# A nanobody against a bacterial DUF5615 domain-containing protein

The starting design was a 113-residue nanobody, modelled with its CDR3 loop and neighbouring framework against a helix and a strand of the target, a bacterial DUF5615 domain-containing protein. Every structure and every verdict on binding here came from computation, not from experiment.

Target sequence: MNFLADENIDRQIVETLRDQGNNVIYIPEINPGINDEKVLEIAKENKAILITSDKDFGELVFRRKLISTGVILIRLHGYSTKRKQIIISDFLSNHSSEIENSFSVITKDNIRIRYRID

Starting nanobody: QVQLQESGGGLVQPGGSLRLSCAASGTTISSYDLGWYRQAPGKERELVASIRKDGSIKYAESVEGRFTISRDNVKNTLYLQMNSLKPEDTAMYYCRDYSGFSWGQGTQVTVSS

Here is the predicted structure of the unmutated complex.
């Protein structure tokens, strides 16, 4: 699958996704500090699902349909990197068919997937 | 952008050995983080081994101690030496840029008695 991870996503999480054979665009590897508009342009061009830890950005992108692929919002602050990697790996293994056109929220307590709202 | 071509797959008995090759063109292989991946029938692709630009190497637990990744900068080629092969190692094997976005044709490895 194609993902775009913004600068707030741990590099080790990007590496986990790549180790699983996914294609991941990681913003710090391209141009640290590019604006959100350019981030979205890159996501559109590559048909990539946005991965972010920024709640306001993630919600805005999904609700205004700024990309058509989907959004994954990660809210796992306070967990170790290894714990985050396990949780995200398990999520993708179990929900890969459900994340397109969806807003997925991963928290310490639960996982919520909201399908596209017209 | 590096172009990579896999070769060296084949049929081998359990306990046998194969060496896969990944010939690079268009650029120097040492300028990239590279990896060998495999995909068994009905399974997802998985990283088998990687070598970074700085020479650091990582193996999947399932192959550590049996497989060796290496590169030859003179021949501009990435290798995967596979020893003590098991039926579970049967897969299509790919080499690619670790941060890349496309997959090659791969080379088939079949381990059967």
């Amino acid at each position: 699958m194609n993902f775009l991870a913004d600068e707030n996503i741990d590099r080790q999480i990007v590496e986990t996704l790549r180790d699983q054979g996914n294609n991941v665009i990681y913003i710090p590897e391209i141009n640290p500090g590019i604006n959100d508009e350019k981030v979205l342009e890159i996501a559109k061009e590559n048909k990539a699902i946005l991965i972010t830890s920024d709640k306001d950005f993630g919600e805005l992108v999904f609700r205004r349909k700024l990309i058509s692929t989907g959004v994954i919002l990660i809210r796992l602050h306070g967990y170790s990197t290894k714990r985050k990697q396990i949780i995200i790996s398990d999520f993708l293994s179990n929900h890969s068919s459900e994340i397109e056109n969806s807003f997925s929220v991963i928290t310490k307590d639960n996982i919520r997937i909201r399908y596209r709202i017209d | 952008q590096v172009q990579l071509q896999e070769s060296g797959g084949g049929l081998v008995q359990p306990g046998g050995s194969l060496r896969l090759s990944c010939a690079a063109s268009g650029t120097t292989i040492s300028s990239y983080d590279l990896g060998w991946y495999r995909q068994a029938p009905g399974k997802e692709r998985e990283l088998v081994a990687s070598i970074r630009k700085d020479g650091s190497i990582k193996y999947a637990e399932s192959v550590e101690g049996r497989f060796t990744i290496s590169r030859d900068n003179v021949k501009n080629t990435l290798y995967l030496q596979m020893n003590s092969l098991k039926p579970e190692d049967t897969a299509m094997y790919y080499c690619r840029d670790y941060s890349g976005f496309s997959w090659g044709q791969g080379t088939q490895v079949t381990v059967s008695s």

Numbering runs sequentially along each chain, without an antibody numbering scheme. On the target's helix, CDR2 residue Arg52 formed a salt bridge with Glu15, and Lys58 formed one with Asp19. Tyr98 of CDR3 lay against Glu15, Arg18 and Asp19. On the target's strand, CDR3 residues Arg96 and Phe101 both engaged Asn23. The nanobody's framework residues Tyr37, Leu47 and Trp103 covered the stretch from Arg18 to Gly21.

## CDR3 along the strand and beside Glu29

The first design carried F101I, and it seemed from the prediction to bind far less strongly than the start. Phe101 had rested on the target's Asn2, Asn23, Val24 and Ile25, with a backbone hydrogen bond to Asn23. With isoleucine, no reliable pose emerged, suggesting that this arrangement relied on the broad aromatic ring.

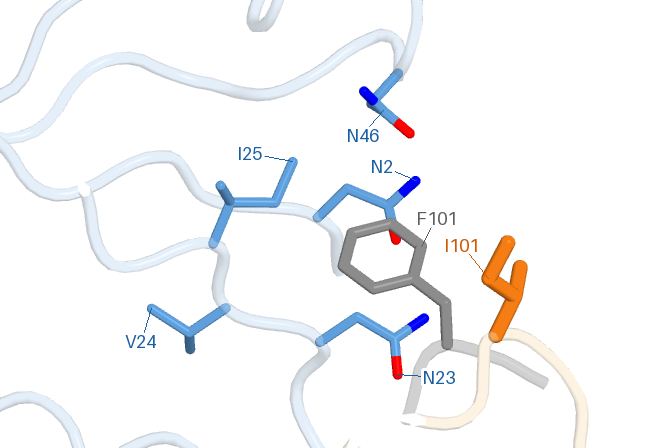
F101I laid onto the earlier pose, with the old side chain gray, the new one orange, and target residues Asn2, Asn23, Val24, Ile25 and Asn46 blue. Dashes in these pictures mark polar contacts in a single prediction; the text follows the consensus of the predictions, so the two can differ.

R96W was predicted to be strongly affinity-reducing. Arg96 had hydrogen-bonded to the target's Asn23, whereas the tryptophan variant could not be placed with confidence. A rigid, bulky ring was probably a poor substitute for a flexible polar chain.

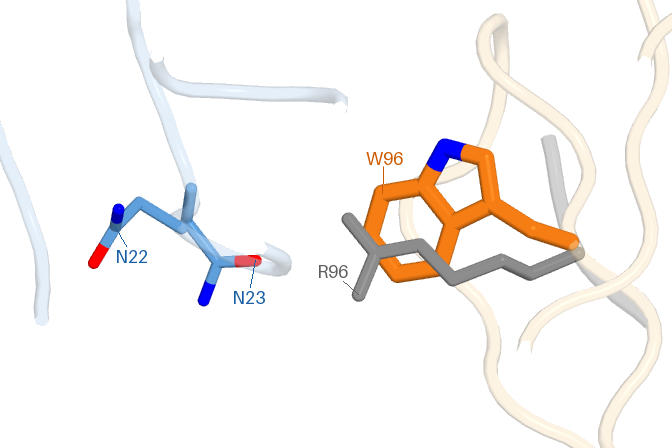
R96W laid onto the earlier pose, beside target residues Asn22 and Asn23.

With S99R, in CDR3, predicted affinity was raised. Serine had only grazed the target's Arg18 and Glu29. Arginine packed against both and formed a salt bridge with Glu29, while the nanobody's Phe101 gained contact with Asn46. The added reach apparently outweighed having a positive charge near the target's Arg11 and Arg18. This became the best design so far.

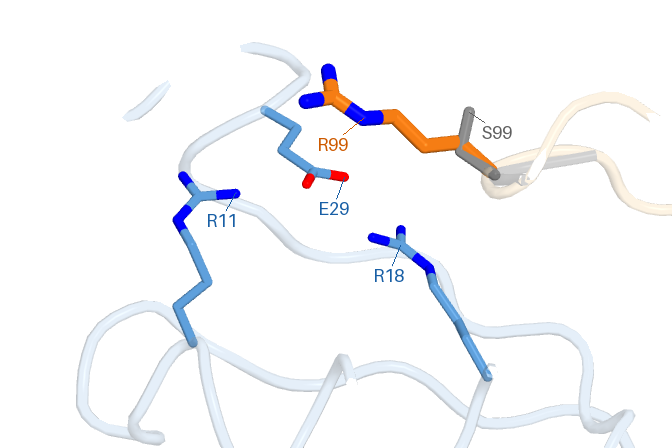
S99R among target residues Arg11, Arg18 and Glu29.

R96K had a neutral influence on predicted binding. Lysine kept the hydrogen bond to the target's Asn23, although the nanobody's Tyr98 stopped packing on Glu15. Either long, basic donor seemed adequate, and Arg96 stayed.

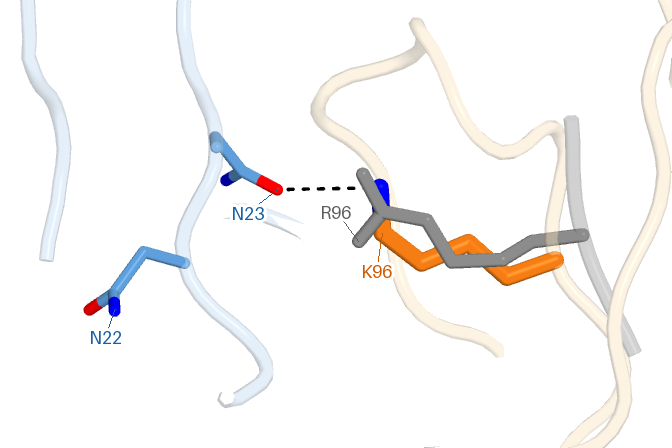
R96K beside target residues Asn22 and Asn23.

## The helix face and the Ile25 patch

K53I, Y98R and R99S together were a probable impairment in the model. Lys53, in CDR2, had made no lasting target contact, but Tyr98 had lain on the helix and Arg99 had paired with the target's Glu29. The variant had no trustworthy pose. Undoing S99R may have contributed, though the three effects could not be separated.

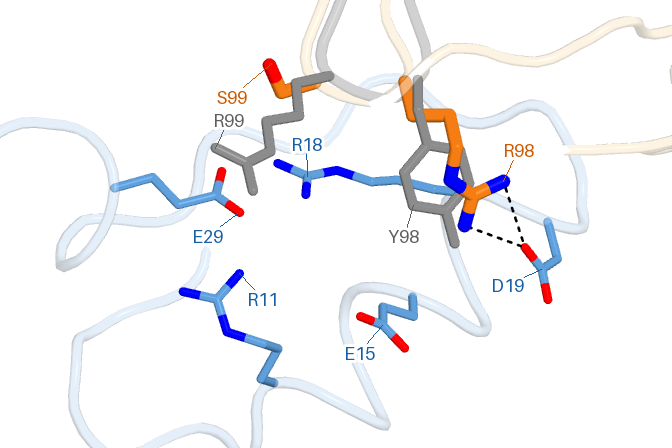
Y98R and R99S with target residues Arg11, Glu15, Arg18, Asp19 and Glu29.

F101I, now with Arg99 present, was a step backward in predicted binding from the best design so far. Phenylalanine's contacts, which now extended to the target's Asn46, again gave way to an uncertain pose. The ring still seemed necessary in this setting.

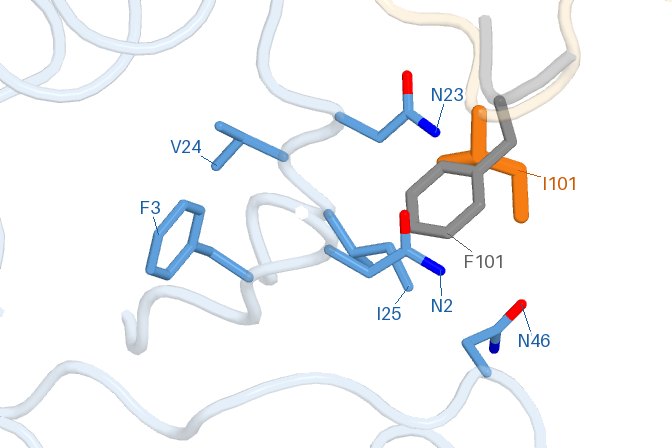
F101I with target residues Asn2, Phe3, Asn23, Val24, Ile25 and Asn46.

The Y98D variant appeared, by computation, to bind far less strongly than the best design so far. Tyr98 had packed along the helix and hydrogen-bonded to the target's Asp19 and the backbone of Glu15. Aspartate yielded no dependable pose, plausibly because it brought a short, negative side chain up to two acidic residues.

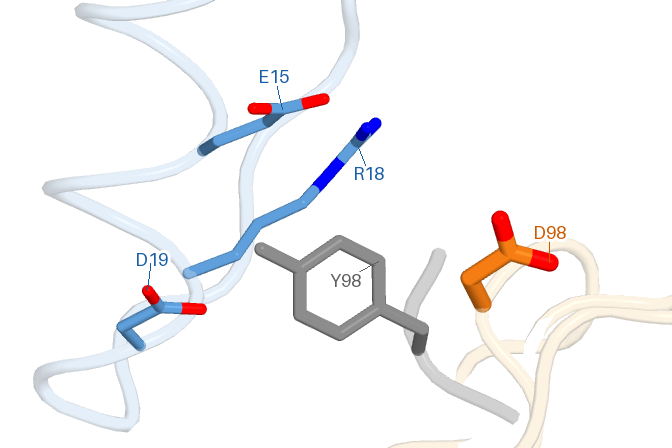
Y98D laid onto the earlier pose, facing target residues Glu15, Arg18 and Asp19.

R52Y was predicted to be sharply affinity-reducing. It removed the salt bridge from Arg52 to the target's Glu15, and the model found no convincing placement. That bridge had been the only charge pairing with Glu15, so it may have anchored this design.

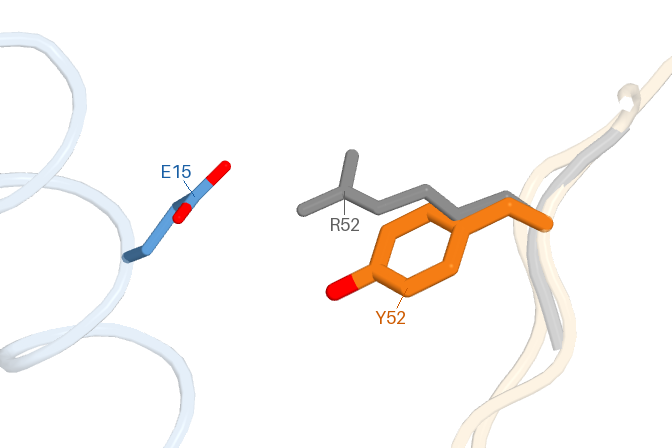
R52Y laid onto the earlier pose, near target residue Glu15.

With F101N, predicted affinity was greatly lowered. A small polar amide replaced the ring that had covered the target's Val24, Ile25 and nearby asparagines, and the pose became uncertain. The patch probably needed a nonpolar partner.

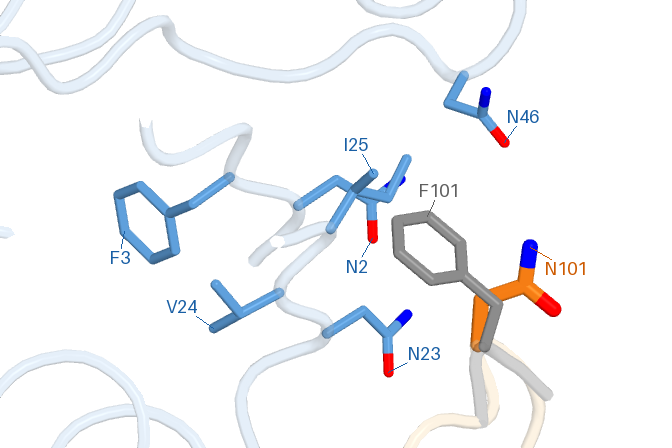
F101N with target residues Asn2, Phe3, Asn23, Val24, Ile25 and Asn46.

R96K, Y98R and F101I, made together in CDR3, strongly favored binding in the prediction. Lys96 kept the hydrogen bond to the target's Asn23. Arg98 exchanged tyrosine's contacts for salt bridges to both Glu15 and Asp19, plus a backbone hydrogen bond to Arg18. Ile101 retained the backbone bond to Asn23 and packed on Asn23, Ile25 and Asn46, giving up Asn2 and Val24. Elsewhere in the nanobody, Trp103 gained a hydrogen bond to Asn23, and Arg52 lost its bridge to Glu15.

Arginine's pairing with two acids was chemically attractive, but no single mutation could take the credit. Alone, R96K had been neutral and F101I harmful, and Y98R had appeared only in an unsuccessful combination. The mutations seemed to depend on one another, and all three were carried forward.

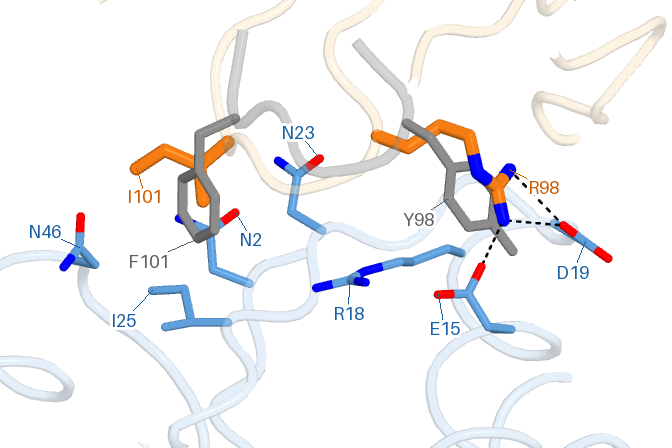
F101I and Y98R with target residues Asn2, Glu15, Arg18, Asp19, Asn23, Ile25 and Asn46.

## CDR3 side-chain size and charge

I101L was a probable wash in the model. Leucine made the same backbone bond and the same packing contacts with the target's Asn23, Ile25 and Asn46. The position of the branch seemed to matter little, and Ile101 was retained.

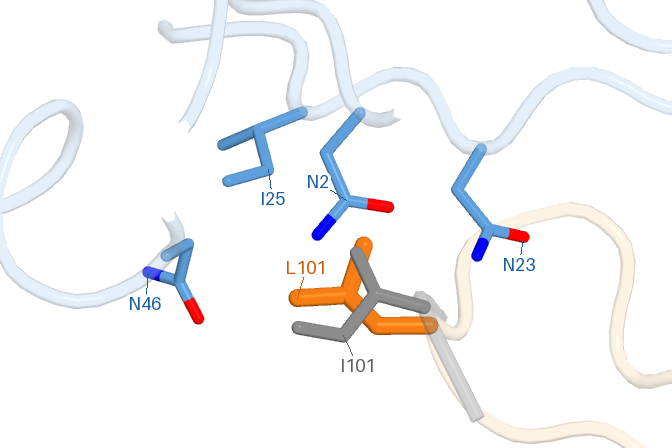
I101L against target residues Asn2, Asn23, Ile25 and Asn46.

In terms of predicted binding, I101A was a large step backward. Alanine preserved the backbone bond to the target's Asn23 but lost all of isoleucine's packing. A new hydrogen bond from the nanobody's Arg98 to the backbone of Glu15 did not compensate, which pointed to the importance of nonpolar bulk at position 101.

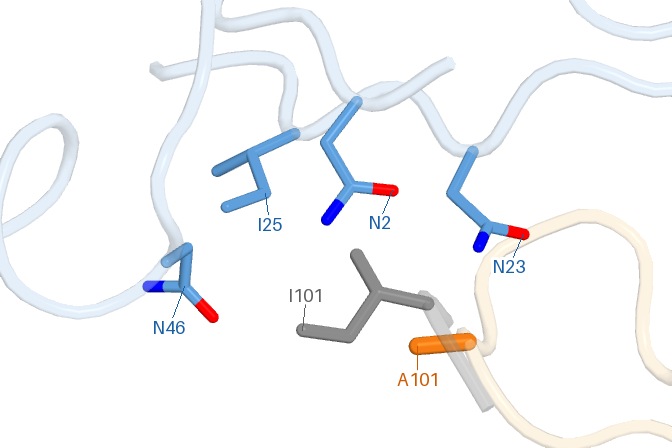
I101A facing target residues Asn2, Asn23, Ile25 and Asn46.

The R98K variant seemed, in the model, to bind less strongly than the best design so far. Lysine held the salt bridge to the target's Asp19 and the backbone bond to Arg18, but lost Glu15. Arginine's wide guanidinium group could evidently span two acids where lysine's single amino group served one.

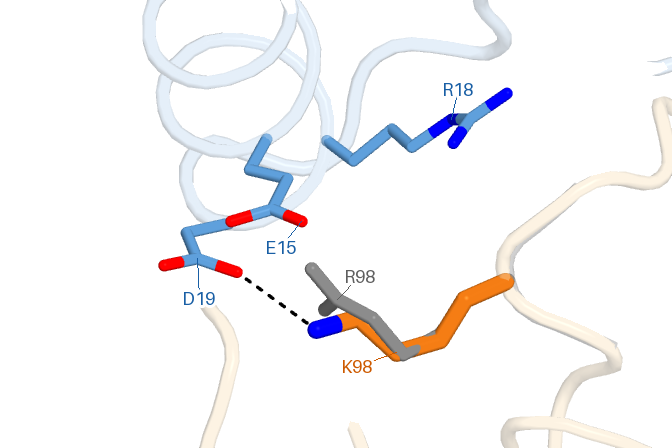
R98K with target residues Glu15, Arg18 and Asp19.

R99H was predicted to be affinity-reducing. Histidine still packed on the target's Arg18 and Glu29, but the salt bridge to Glu29 disappeared. Being shorter and mostly uncharged, it probably complemented that acid less well, even though it avoided the like charges of Arg11 and Arg18.

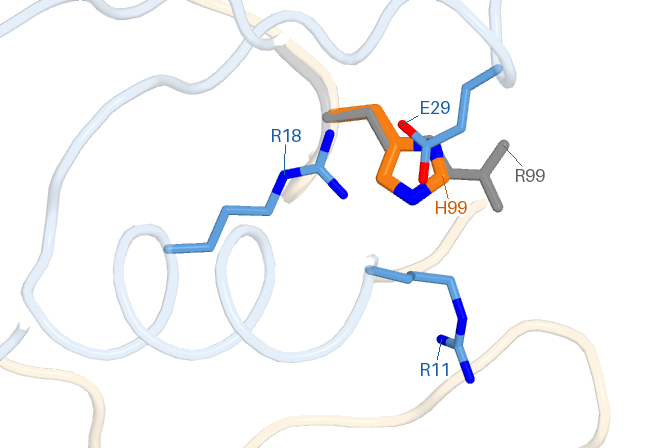
R99H among target residues Arg11, Arg18 and Glu29.

## Around Glu15 and Glu29

When R52Y was made on this newer background, predicted affinity was raised. Arg52 had by then only brushed the target's Glu15. Tyrosine hydrogen-bonded to it, and the nanobody's Arg98 gained a bond to its backbone. The earlier R52Y had removed a working salt bridge. Now that Arg98 supplied the charge, a neutral donor apparently suited position 52 better. This became the best design so far.

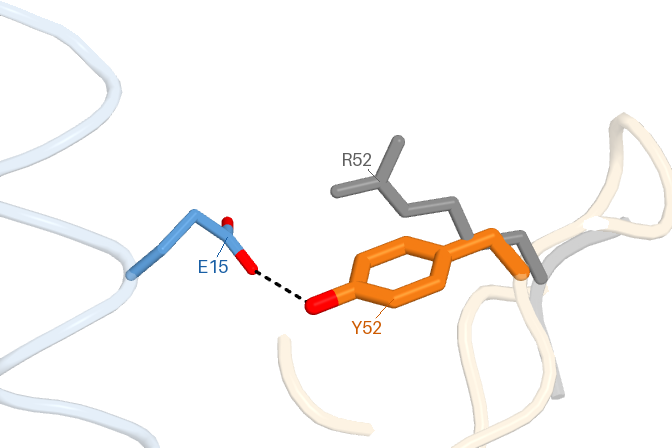
R52Y beside target residue Glu15.

R99K had a neutral influence on predicted binding. Lysine packed on the target's Arg18 and Glu29, with neither the salt bridge nor arginine's close approach to like charges. Since histidine had also lost both and fared worse, the contacts did not fully explain the result; a long, positive side chain may have mattered more than the bridge itself. Arg99 was kept.

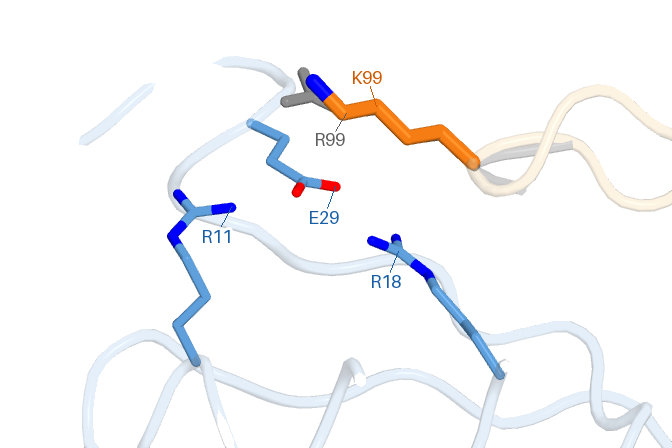
R99K among target residues Arg11, Arg18 and Glu29.

## The whole interface

The best design overall carried R52Y, R96K, Y98R, S99R and F101I. It had a confidently modelled interface and was predicted to bind far better than the start.

Final nanobody: QVQLQESGGGLVQPGGSLRLSCAASGTTISSYDLGWYRQAPGKERELVASIYKDGSIKYAESVEGRFTISRDNVKNTLYLQMNSLKPEDTAMYYCKDRRGISWGQGTQVTVSS

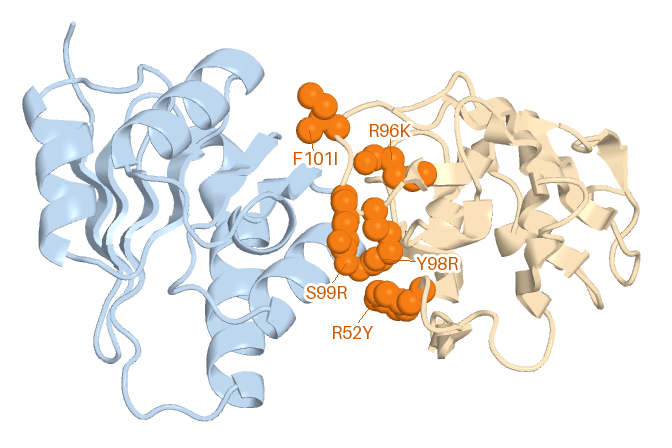
The final complex, with the target pale blue, the nanobody pale orange and the side chains that differ from the start as orange spheres.

On the target's acidic helix face, the predictions favored arginine at nanobody position 98, spanning Glu15 and Asp19, with Tyr52 hydrogen-bonding to Glu15 once that arginine was in place. Lys58 and the framework residues Tyr37, Leu47 and Trp103 stayed in contact but were never varied. Position 99 was best long and basic, reaching toward the target's Glu29. Along the strand, position 96 suited lysine or arginine as a donor to Asn23. Position 101 needed substantial nonpolar bulk against Ile25: phenylalanine in the early designs, and isoleucine or leucine alongside Lys96 and Arg98.

The predictions disfavored tryptophan at 96, aspartate or lysine at 98, serine or histidine at 99, and alanine or asparagine at 101. They also argued against leaving the target's Glu15 without a positively charged partner.